Interviewer: What surface of the target does the binder cover?

Designer: A helical face of a DUF465 domain-containing protein from Pseudomonas, rich in charged side chains. All structures and effects here come from computed predictions, not measurements, and real binding may differ.

Interviewer: The target sequence is: MVAEHNLHKDFPDKVQKFEELRQNNPEFAKLIEQYDALDQEILEIEGMVENSGDEELNRCRRERVVIKDKIARELQGS

The starting antibody Fv is: VH: QITLKESGPTLVKPTQTLTLTCTVSGFLVEYYYLNWIRQPPGKALEWLGVIDHKGNTDYNAAFMSRLTITKDNSKNQVVLTMNNMDPVDTATYYCARHLRWYPYTPFAYWGQGTLVTVSS VL: DIQMTQSPSSLSASVGDRVTITCKASQDIDDYLAWYQQKPGKAPKLLIYDASTLETGVPDRFSGSGYGTDFTFTISSLQPEDIATYFCQQYDDYPRTFGQGTKLEIK

Predicted starting complex, target first:
């Protein structure tokens, strides 16, 4: 839910398409679920002083970018 | 350090119920999807089912009539129950955790496995 | 169910050889594919995920490629410690399914 609001801000001219895809396209809904879960996991890692390994956090952030790029392609492709 | 360990090994007779406990450390079961997978001797791995962070389950249709997965967050454990065991169910059974908090990732962490033998 | 077909079922190679294993999915799984190594008596070890991403601590002689239905796993220069069985696995849909494995032996 929070991640969806942030994605709407990143694609403000695509909010109607975003909502259409989220309701009607299971593969798009899967991408949103992945993005939201990974975003929350990143926040947890960032909050851990002792366990915030730069390599693991950087890997998670790169994965989040990849998922966001997939979301953007779906929004542009229709 | 992340570890998973299946109880056993176990010998059961045909028609009996198998119960396996996966005990984990280094993470909390309440944040992750936990899976059960088996491997019959010399054969491919077979996914049995998963329990999500909220306790919801999804089972392989081939086993779902006799399969139950539960978890106990306070003990950091996931339990597999499989009814009406048959000799063809002889296999090594694994519990496994995904890489991330969501299930569209590989199984990054596995238990050592436990041999279950079903024999008269 | 998504069928995962590996080729070959077994192979023998010399130290230093380039080894290639393929995996074919019965339907489009995008890049939701992993490769595992399994040594006798041990659990599978994750090597590669999302078709081409190397897991932490895995040597860079291991690589993967593909998208959709056809995937390739490569060991660029085979080492003695690479004797094992290798499996692909899809995580695009339930049930999760595995290839039958490729047994790799050293000559």
């Amino acid at each position: 839910m929070v991640a969806e609001h942030n994605l709407h801000k990143d694609f403000p001219d695509k909010v109607q398409k975003f909502e259409e895809l989220r309701q009607n396209n299971p593969e798009f809904a899967k991408l949103i679920e992945q993005y939201d879960a990974l975003d929350q996991e990143i926040l947890e890692i960032e909050g851990m002083v002792e366990n915030s390994g730069d390599e693991e956090l950087n890997r998670c952030r790169r994965e989040r970018v990849v998922i966001k790029d997939k979301i953007a392609r779906e929004l542009q492709g229709s | 350090q992340i570890t998973l360990k299946e109880s056993g090994p176990t010998l059961v007779k045909p028609t009996q119920t198998l119960t396996l406990t996966c005990t984990v450390s280094g993470f909390l079961v309440e944040y992750y999807y936990l899976n059960w997978i088996r491997q019959p001797p010399g054969k491919a791995l077979e996914w049995l089912g998963v329990i999500d962070h909220k306790g919801n389950t999804d089972y392989n249709a081939a086993f779902m009539s006799r399969l139950t997965i539960t978890k106990d967050n306070s003990k950091n454990q996931v339990v597999l129950t499989m009814n009406n065991m048959d000799p063809v169910d002889t296999a090594t059974y694994y519990c496994a955790r995904h890489l991330r908090w969501y299930p569209y990732t590989p199984f990054a962490y596995w238990g050592q496995g436990t041999l279950v033998t079903v024999s008269s | 169910d998504i069928q995962m077909t590996q080729s070959p079922s077994s192979l023998s190679a010399s130290v230093g050889d380039r080894v290639t294993i393929t995996c074919k999915a019965s339907q489009d799984i995008d890049d939701y594919l992993a490769w595992y190594q399994q040594k006798p008596g041990k659990a599978p070890k994750l090597l590669i995920y999302d078709a081409s991403t190397l897991e932490t601590g895995v040597p860079d002689r291991f690589s993967g490629s593909g998208y959709g239905t056809d995937f390739t796993f490569t060991i660029s220069s085979l080492q003695p410690e690479d004797i094992a069985t290798y499996f692909c696995q899809q995580y695009d849909d339930y049930p999760r399914t595995f290839g039958q494995g490729t047994k790799l032996e050293i000559k």

Numbering is sequential along each chain. H: and L: mark the binder's heavy and light chains, and target residues have no prefix. Describe the change in affinity from H:R100M.

Designer: Predicted affinity falls sharply. H:Arg100, in the CDR-H3 loop, forms salt bridges with Glu56 and Glu63, despite lying near Arg59. Methionine cannot pair with those acids, which may be why no reliable bound structure emerges. The starting design remains the reference, our best so far.

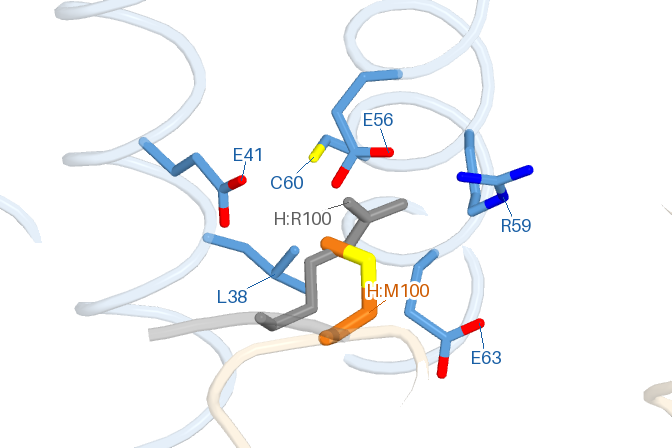
H:R100M near Glu56, Arg59 and Glu63, with the old side chain gray, the new one orange and target residues blue. Throughout, dashed lines are the polar contacts of just the one model drawn; only those that persist from model to model count as bonds in the text.

Interviewer: What happens to binding with H:L99I?

Designer: It probably deteriorates, so leucine stays. In CDR-H3, H:Leu99 grazes Glu41, Arg59 and Glu63, while isoleucine makes no lasting contact. Branching closer to the backbone may suit this loop less well.

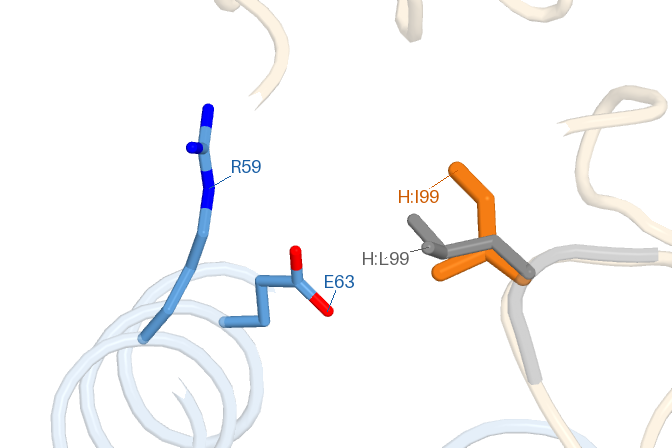
H:L99I beside Arg59 and Glu63.

Interviewer: Tell me if H:Y104W compromises binding.

Designer: It doesn't; it is predicted to strengthen it. This CDR-H3 tyrosine rests against Lys30 and Gln34. Tryptophan keeps both and adds Glu33, probably because its larger ring covers more of the helix. This becomes the reference.

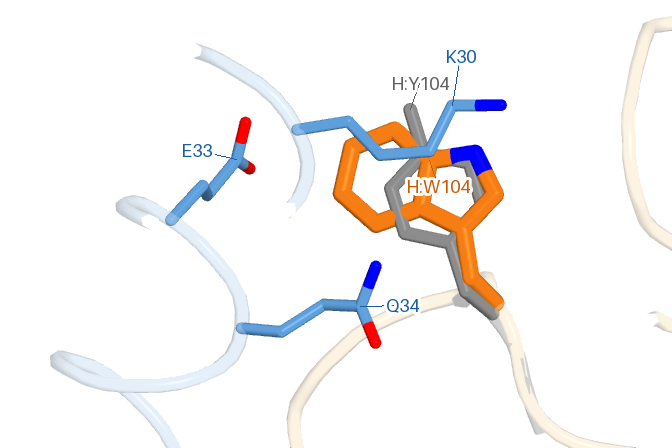
H:Y104W beside Lys30, Glu33 and Gln34.

Interviewer: After H:V29I, H:W101P and H:W104R, does the binder attach better?

Designer: No, it is expected to attach far less well, and the swaps are dropped. H:Val29 in CDR-H1 has no stable contact, but H:Trp101 lies against Gln40, Glu41 and Glu44, and its backbone hydrogen-bonds to Glu41. The variant cannot be placed reliably, plausibly because both rings disappear and proline constrains the backbone.

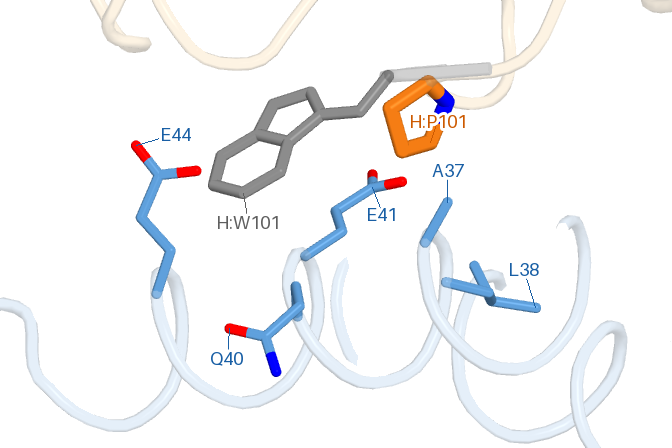
H:W101P near Gln40, Glu41 and Glu44.

Interviewer: If we make H:W101K and H:W104Y, do we lose affinity?

Designer: Yes, predicted affinity falls, so the reference stands. Lysine gains a salt bridge to Glu44 but gives up tryptophan's packing and backbone bond. Tyrosine loses Glu33, and nearby H:Tyr102 loses Leu38. The new charge pair apparently cannot cover those losses.

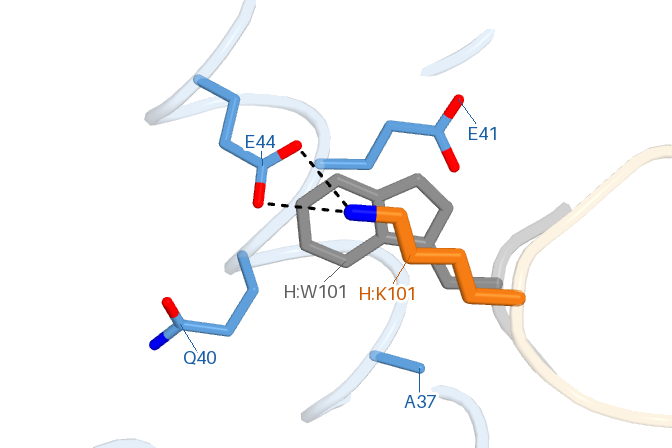
H:W101K near Gln40, Glu41 and Glu44.

Interviewer: Describe the effect of H:Y102W, L:Y49E and L:T56D.

Designer: Predicted affinity drops steeply, and none is kept. H:Tyr102 sits against Gln34, Ala37 and Leu38. Framework residue L:Tyr49 hydrogen-bonds to Arg59 and Glu63, and L:Thr56 in CDR-L2 to Arg59. The variant has no dependable pose. The bigger ring might crowd its site, or the new glutamate might repel Glu63.

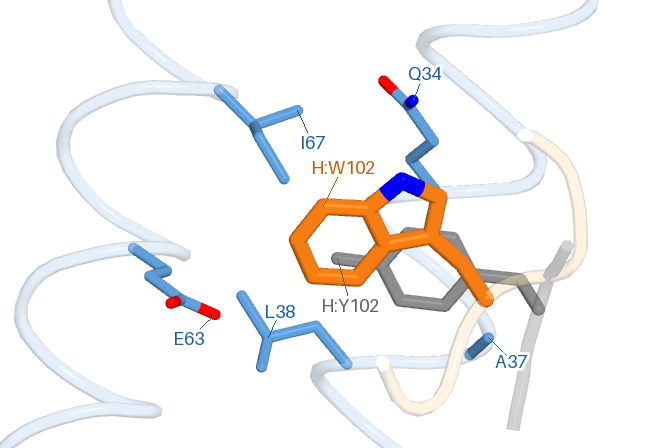
H:Y102W near Gln34, Ala37 and Leu38.

Interviewer: What happens when the binder carries H:R100F, H:W101R and L:Y32D?

Designer: Binding probably improves, making this the reference. H:Phe100 trades arginine's salt bridges for packing against Leu38, Arg59, Cys60 and Glu63, and removes a positive charge beside Arg59. H:Arg101 lies along Glu41 and pairs with Glu44. Elsewhere, H:Tyr32 gains packing and a hydrogen bond with Glu41, and H:Arg97 now bridges to Glu56.

In CDR-L1, L:Asp32 loses tyrosine's contacts with Lys30 and Gln34. The links from L:Asp31 to Lys70 and L:Tyr49 to Glu63 also go, as does a potential repulsion between L:Asp30 and Glu27. The heavy-chain gains seem to outweigh the losses, though this step isolates no single swap.

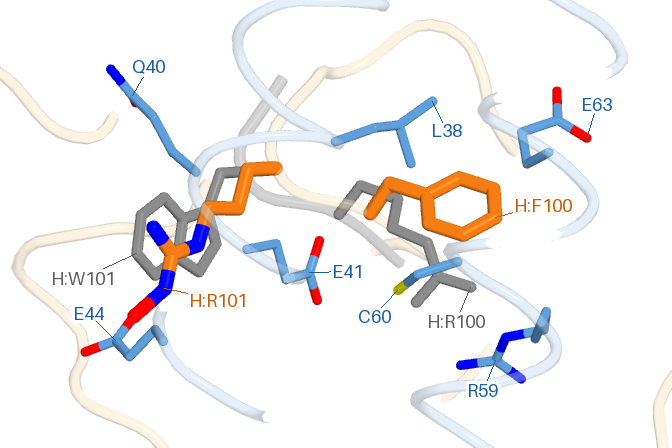
H:R100F and H:W101R among Leu38, Glu41, Glu44, Arg59, Cys60 and Glu63.

Interviewer: Tell me if H:L34V compromises binding.

Designer: No, predicted binding is about the same. Neither side chain at this CDR-H1 position holds a target contact. H:Arg101 gains a backbone hydrogen bond to Glu41 without evident benefit, so leucine stays.

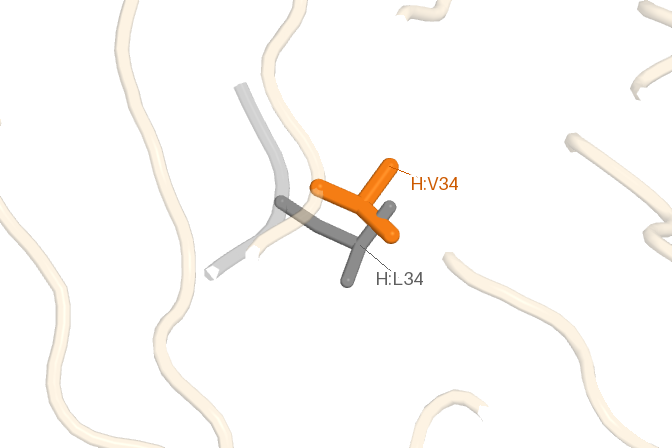
H:L34V, with no target residue close enough to draw.

Interviewer: Could you say whether the binder attaches better after H:Y109L?

Designer: No, probably about as before. H:Tyr109 in CDR-H3 hydrogen-bonds to Arg59, whereas leucine makes no steady contact. That bond seems dispensable here, but the reference keeps tyrosine.

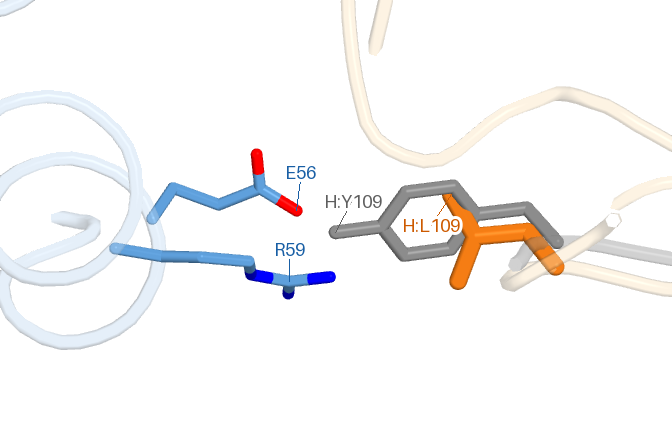
H:Y109L near Glu56 and Arg59.

Interviewer: If we make H:F100T, H:T105A and L:R96W, do we lose affinity?

Designer: Yes, predicted affinity falls a long way, and all are discarded. No convincing complex emerges. In the reference, neither H:Thr105 in CDR-H3 nor L:Arg96 in CDR-L3 steadily touches the target. Losing the phenylalanine's packing is therefore a likely cause, although the other swaps could disturb the loops.

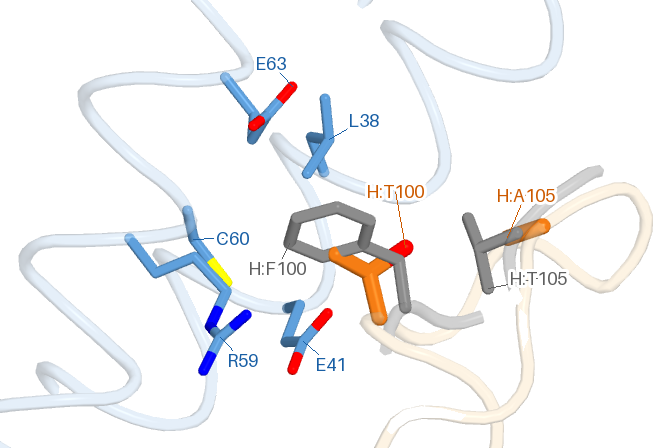
H:F100T and H:T105A, with Leu38, Arg59, Cys60 and Glu63.

Interviewer: Describe the change from H:L99P with H:W104R.

Designer: Predicted affinity falls greatly, so the reference holds. There, H:Leu99 leans on Arg59 and H:Trp104 covers Lys30, Glu33 and Gln34, while the variant finds no trustworthy pose. Proline may distort the loop, and arginine may be unwelcome beside Lys30.

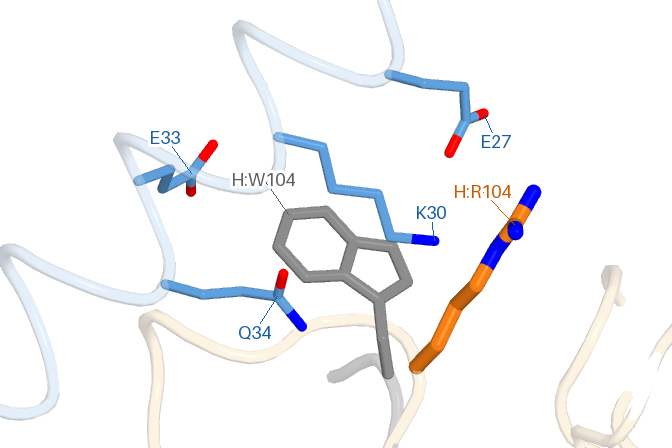
H:W104R laid onto the earlier design's pose, near Lys30, Glu33 and Gln34.

Interviewer: What happens to binding with H:F100Q alone?

Designer: It probably deteriorates severely, and phenylalanine stays. With glutamine, the binder has no reliable placement. A flexible polar side chain presumably cannot replace a ring against Leu38, Cys60 and the carbon stretches of Arg59 and Glu63. Methionine's earlier result suggests that being nonpolar is not enough either.

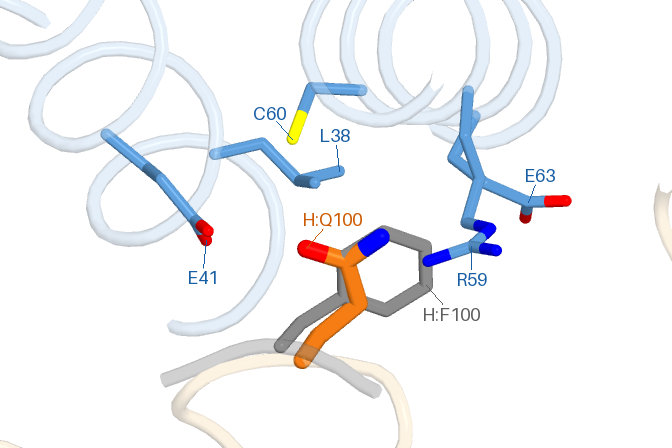
H:F100Q near Leu38, Arg59, Cys60 and Glu63.

Interviewer: Tell me if H:R101Y compromises binding.

Designer: Yes, badly, according to the prediction, so arginine stays. It lies against Glu41 and forms a salt bridge with Glu44, while the tyrosine variant has no credible pose. Charge seems important in this reference, though tryptophan served here alongside different neighbours.

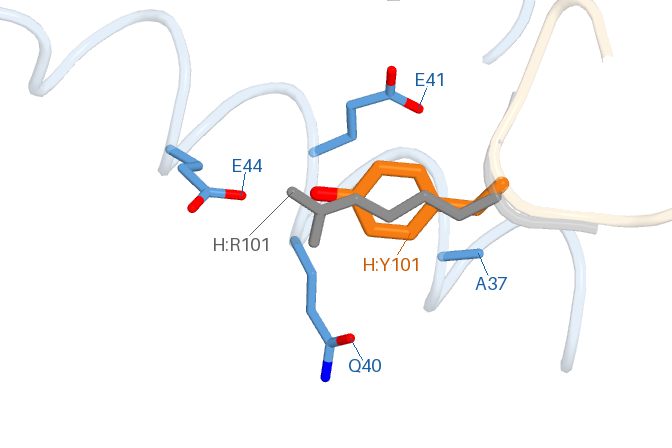
H:R101Y laid onto the earlier design's pose, near Glu41 and Glu44.

Interviewer: After H:H98N and L:D32A, does the binder attach better?

Designer: Yes, it is predicted to, and this becomes the reference. Neither position, in CDR-H3 and CDR-L1 respectively, has a stable target contact before or after. Elsewhere, H:Tyr109 gains packing and a hydrogen bond with Glu56, while H:Tyr102 loses Ala37. The loops may settle differently, but the contacts don't show which swap helps.

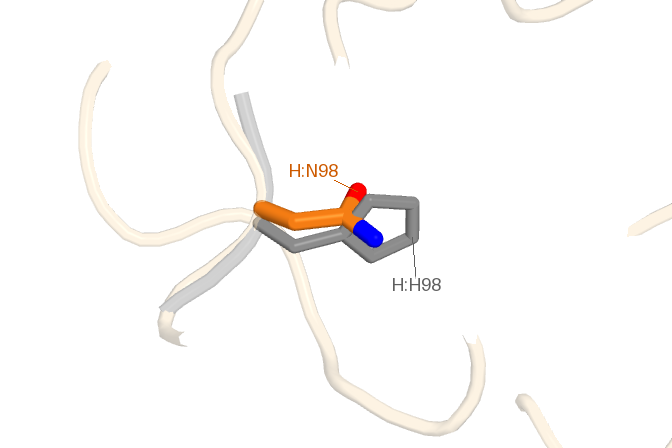
H:H98N, with no target residue near enough to show.

Interviewer: If we make H:Y31K, H:R101G and L:S52T, do we lose affinity?

Designer: Yes, modelled affinity falls, and the reference is unchanged. In CDR-H1, lysine touches Glu44 as tyrosine does, and the CDR-L2 swap makes no lasting contact either way. Glycine only brushes Ala37 and Glu41, so losing arginine's packing and Glu44 salt bridge is the likeliest explanation.

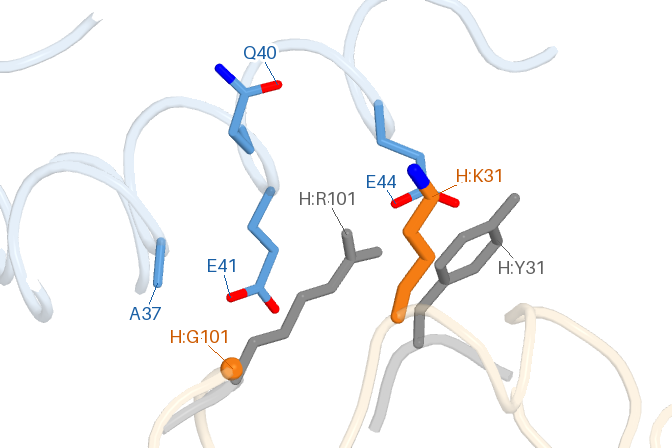
H:R101G and H:Y31K near Ala37, Glu41 and Glu44.

Interviewer: Describe the effect of H:L34V on this reference.

Designer: Predicted affinity holds steady. Again neither residue engages the target, and the swap is not carried forward.

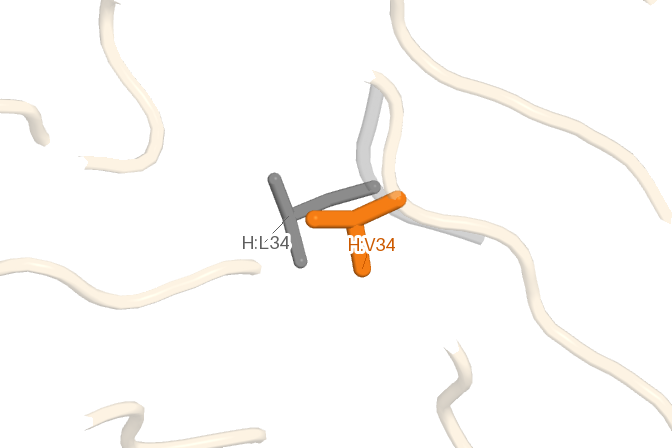
H:L34V, with no target residue within drawing range.

Interviewer: What happens with H:L99P, H:W104R and H:A108D?

Designer: Binding probably deteriorates greatly, so none is adopted. The leucine against Arg59 and the tryptophan over Lys30, Glu33 and Gln34 are gone, and no reliable complex emerges. H:Ala108 in CDR-H3 has no steady contact, and aspartate there fails to rescue the other two swaps.

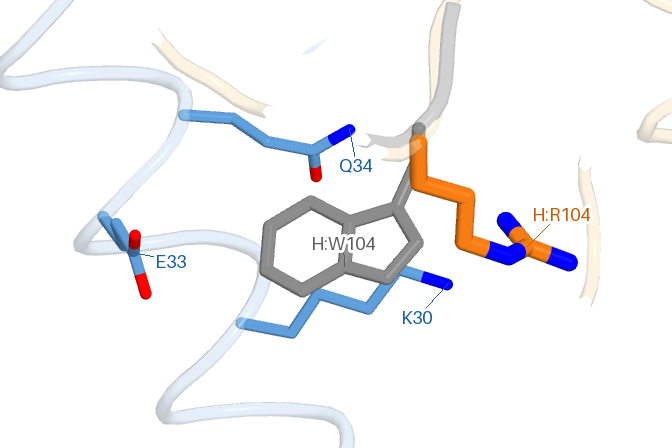
H:W104R laid onto the earlier design's pose, beside Lys30, Glu33 and Gln34.

Interviewer: Which design is best overall?

Designer: The one carrying H:H98N, H:R100F, H:W101R, H:Y104W and L:Y32A. It is predicted to bind far better than the start, with moderate confidence in its interface.

Its sequence is: VH: QITLKESGPTLVKPTQTLTLTCTVSGFLVEYYYLNWIRQPPGKALEWLGVIDHKGNTDYNAAFMSRLTITKDNSKNQVVLTMNNMDPVDTATYYCARNLFRYPWTPFAYWGQGTLVTVSS VL: DIQMTQSPSSLSASVGDRVTITCKASQDIDDALAWYQQKPGKAPKLLIYDASTLETGVPDRFSGSGYGTDFTFTISSLQPEDIATYFCQQYDDYPRTFGQGTKLEIK

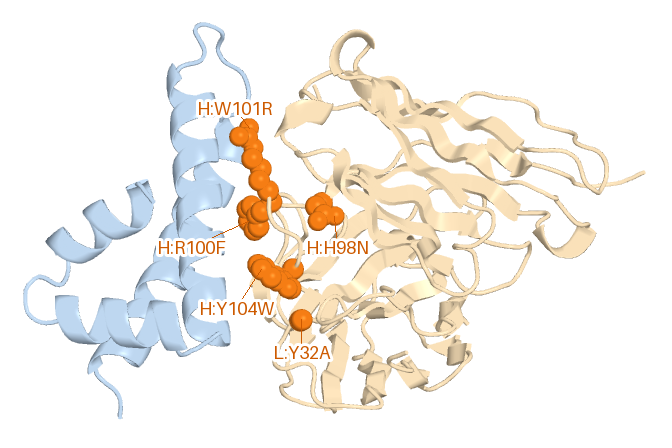
The whole final complex, with the target pale blue, the binder pale orange and side chains that differ from the start as orange spheres.

Interviewer: What does this target want from a binder?

Designer: The predictions favor an interface carried by CDR-H3. They prefer phenylalanine at H:100 against Leu38, Arg59, Cys60 and Glu63, together with arginine at H:101 for Glu41 and Glu44. They also favor a broad tryptophan ring at H:104 over Lys30, Glu33 and Gln34, and leucine at H:99 beside Arg59. H:Tyr102 covers Gln34 and Leu38, while salt bridges join H:Arg97 to Glu56, L:Glu55 to Arg59 and, once more, L:Asp31 to Lys70.

They argue against methionine or glutamine at H:100, tyrosine at H:101 and isoleucine at H:99. Proline at H:99 or H:101, glycine at H:101, threonine at H:100 and arginine at H:104 also look unfavorable, though each appears only alongside other swaps.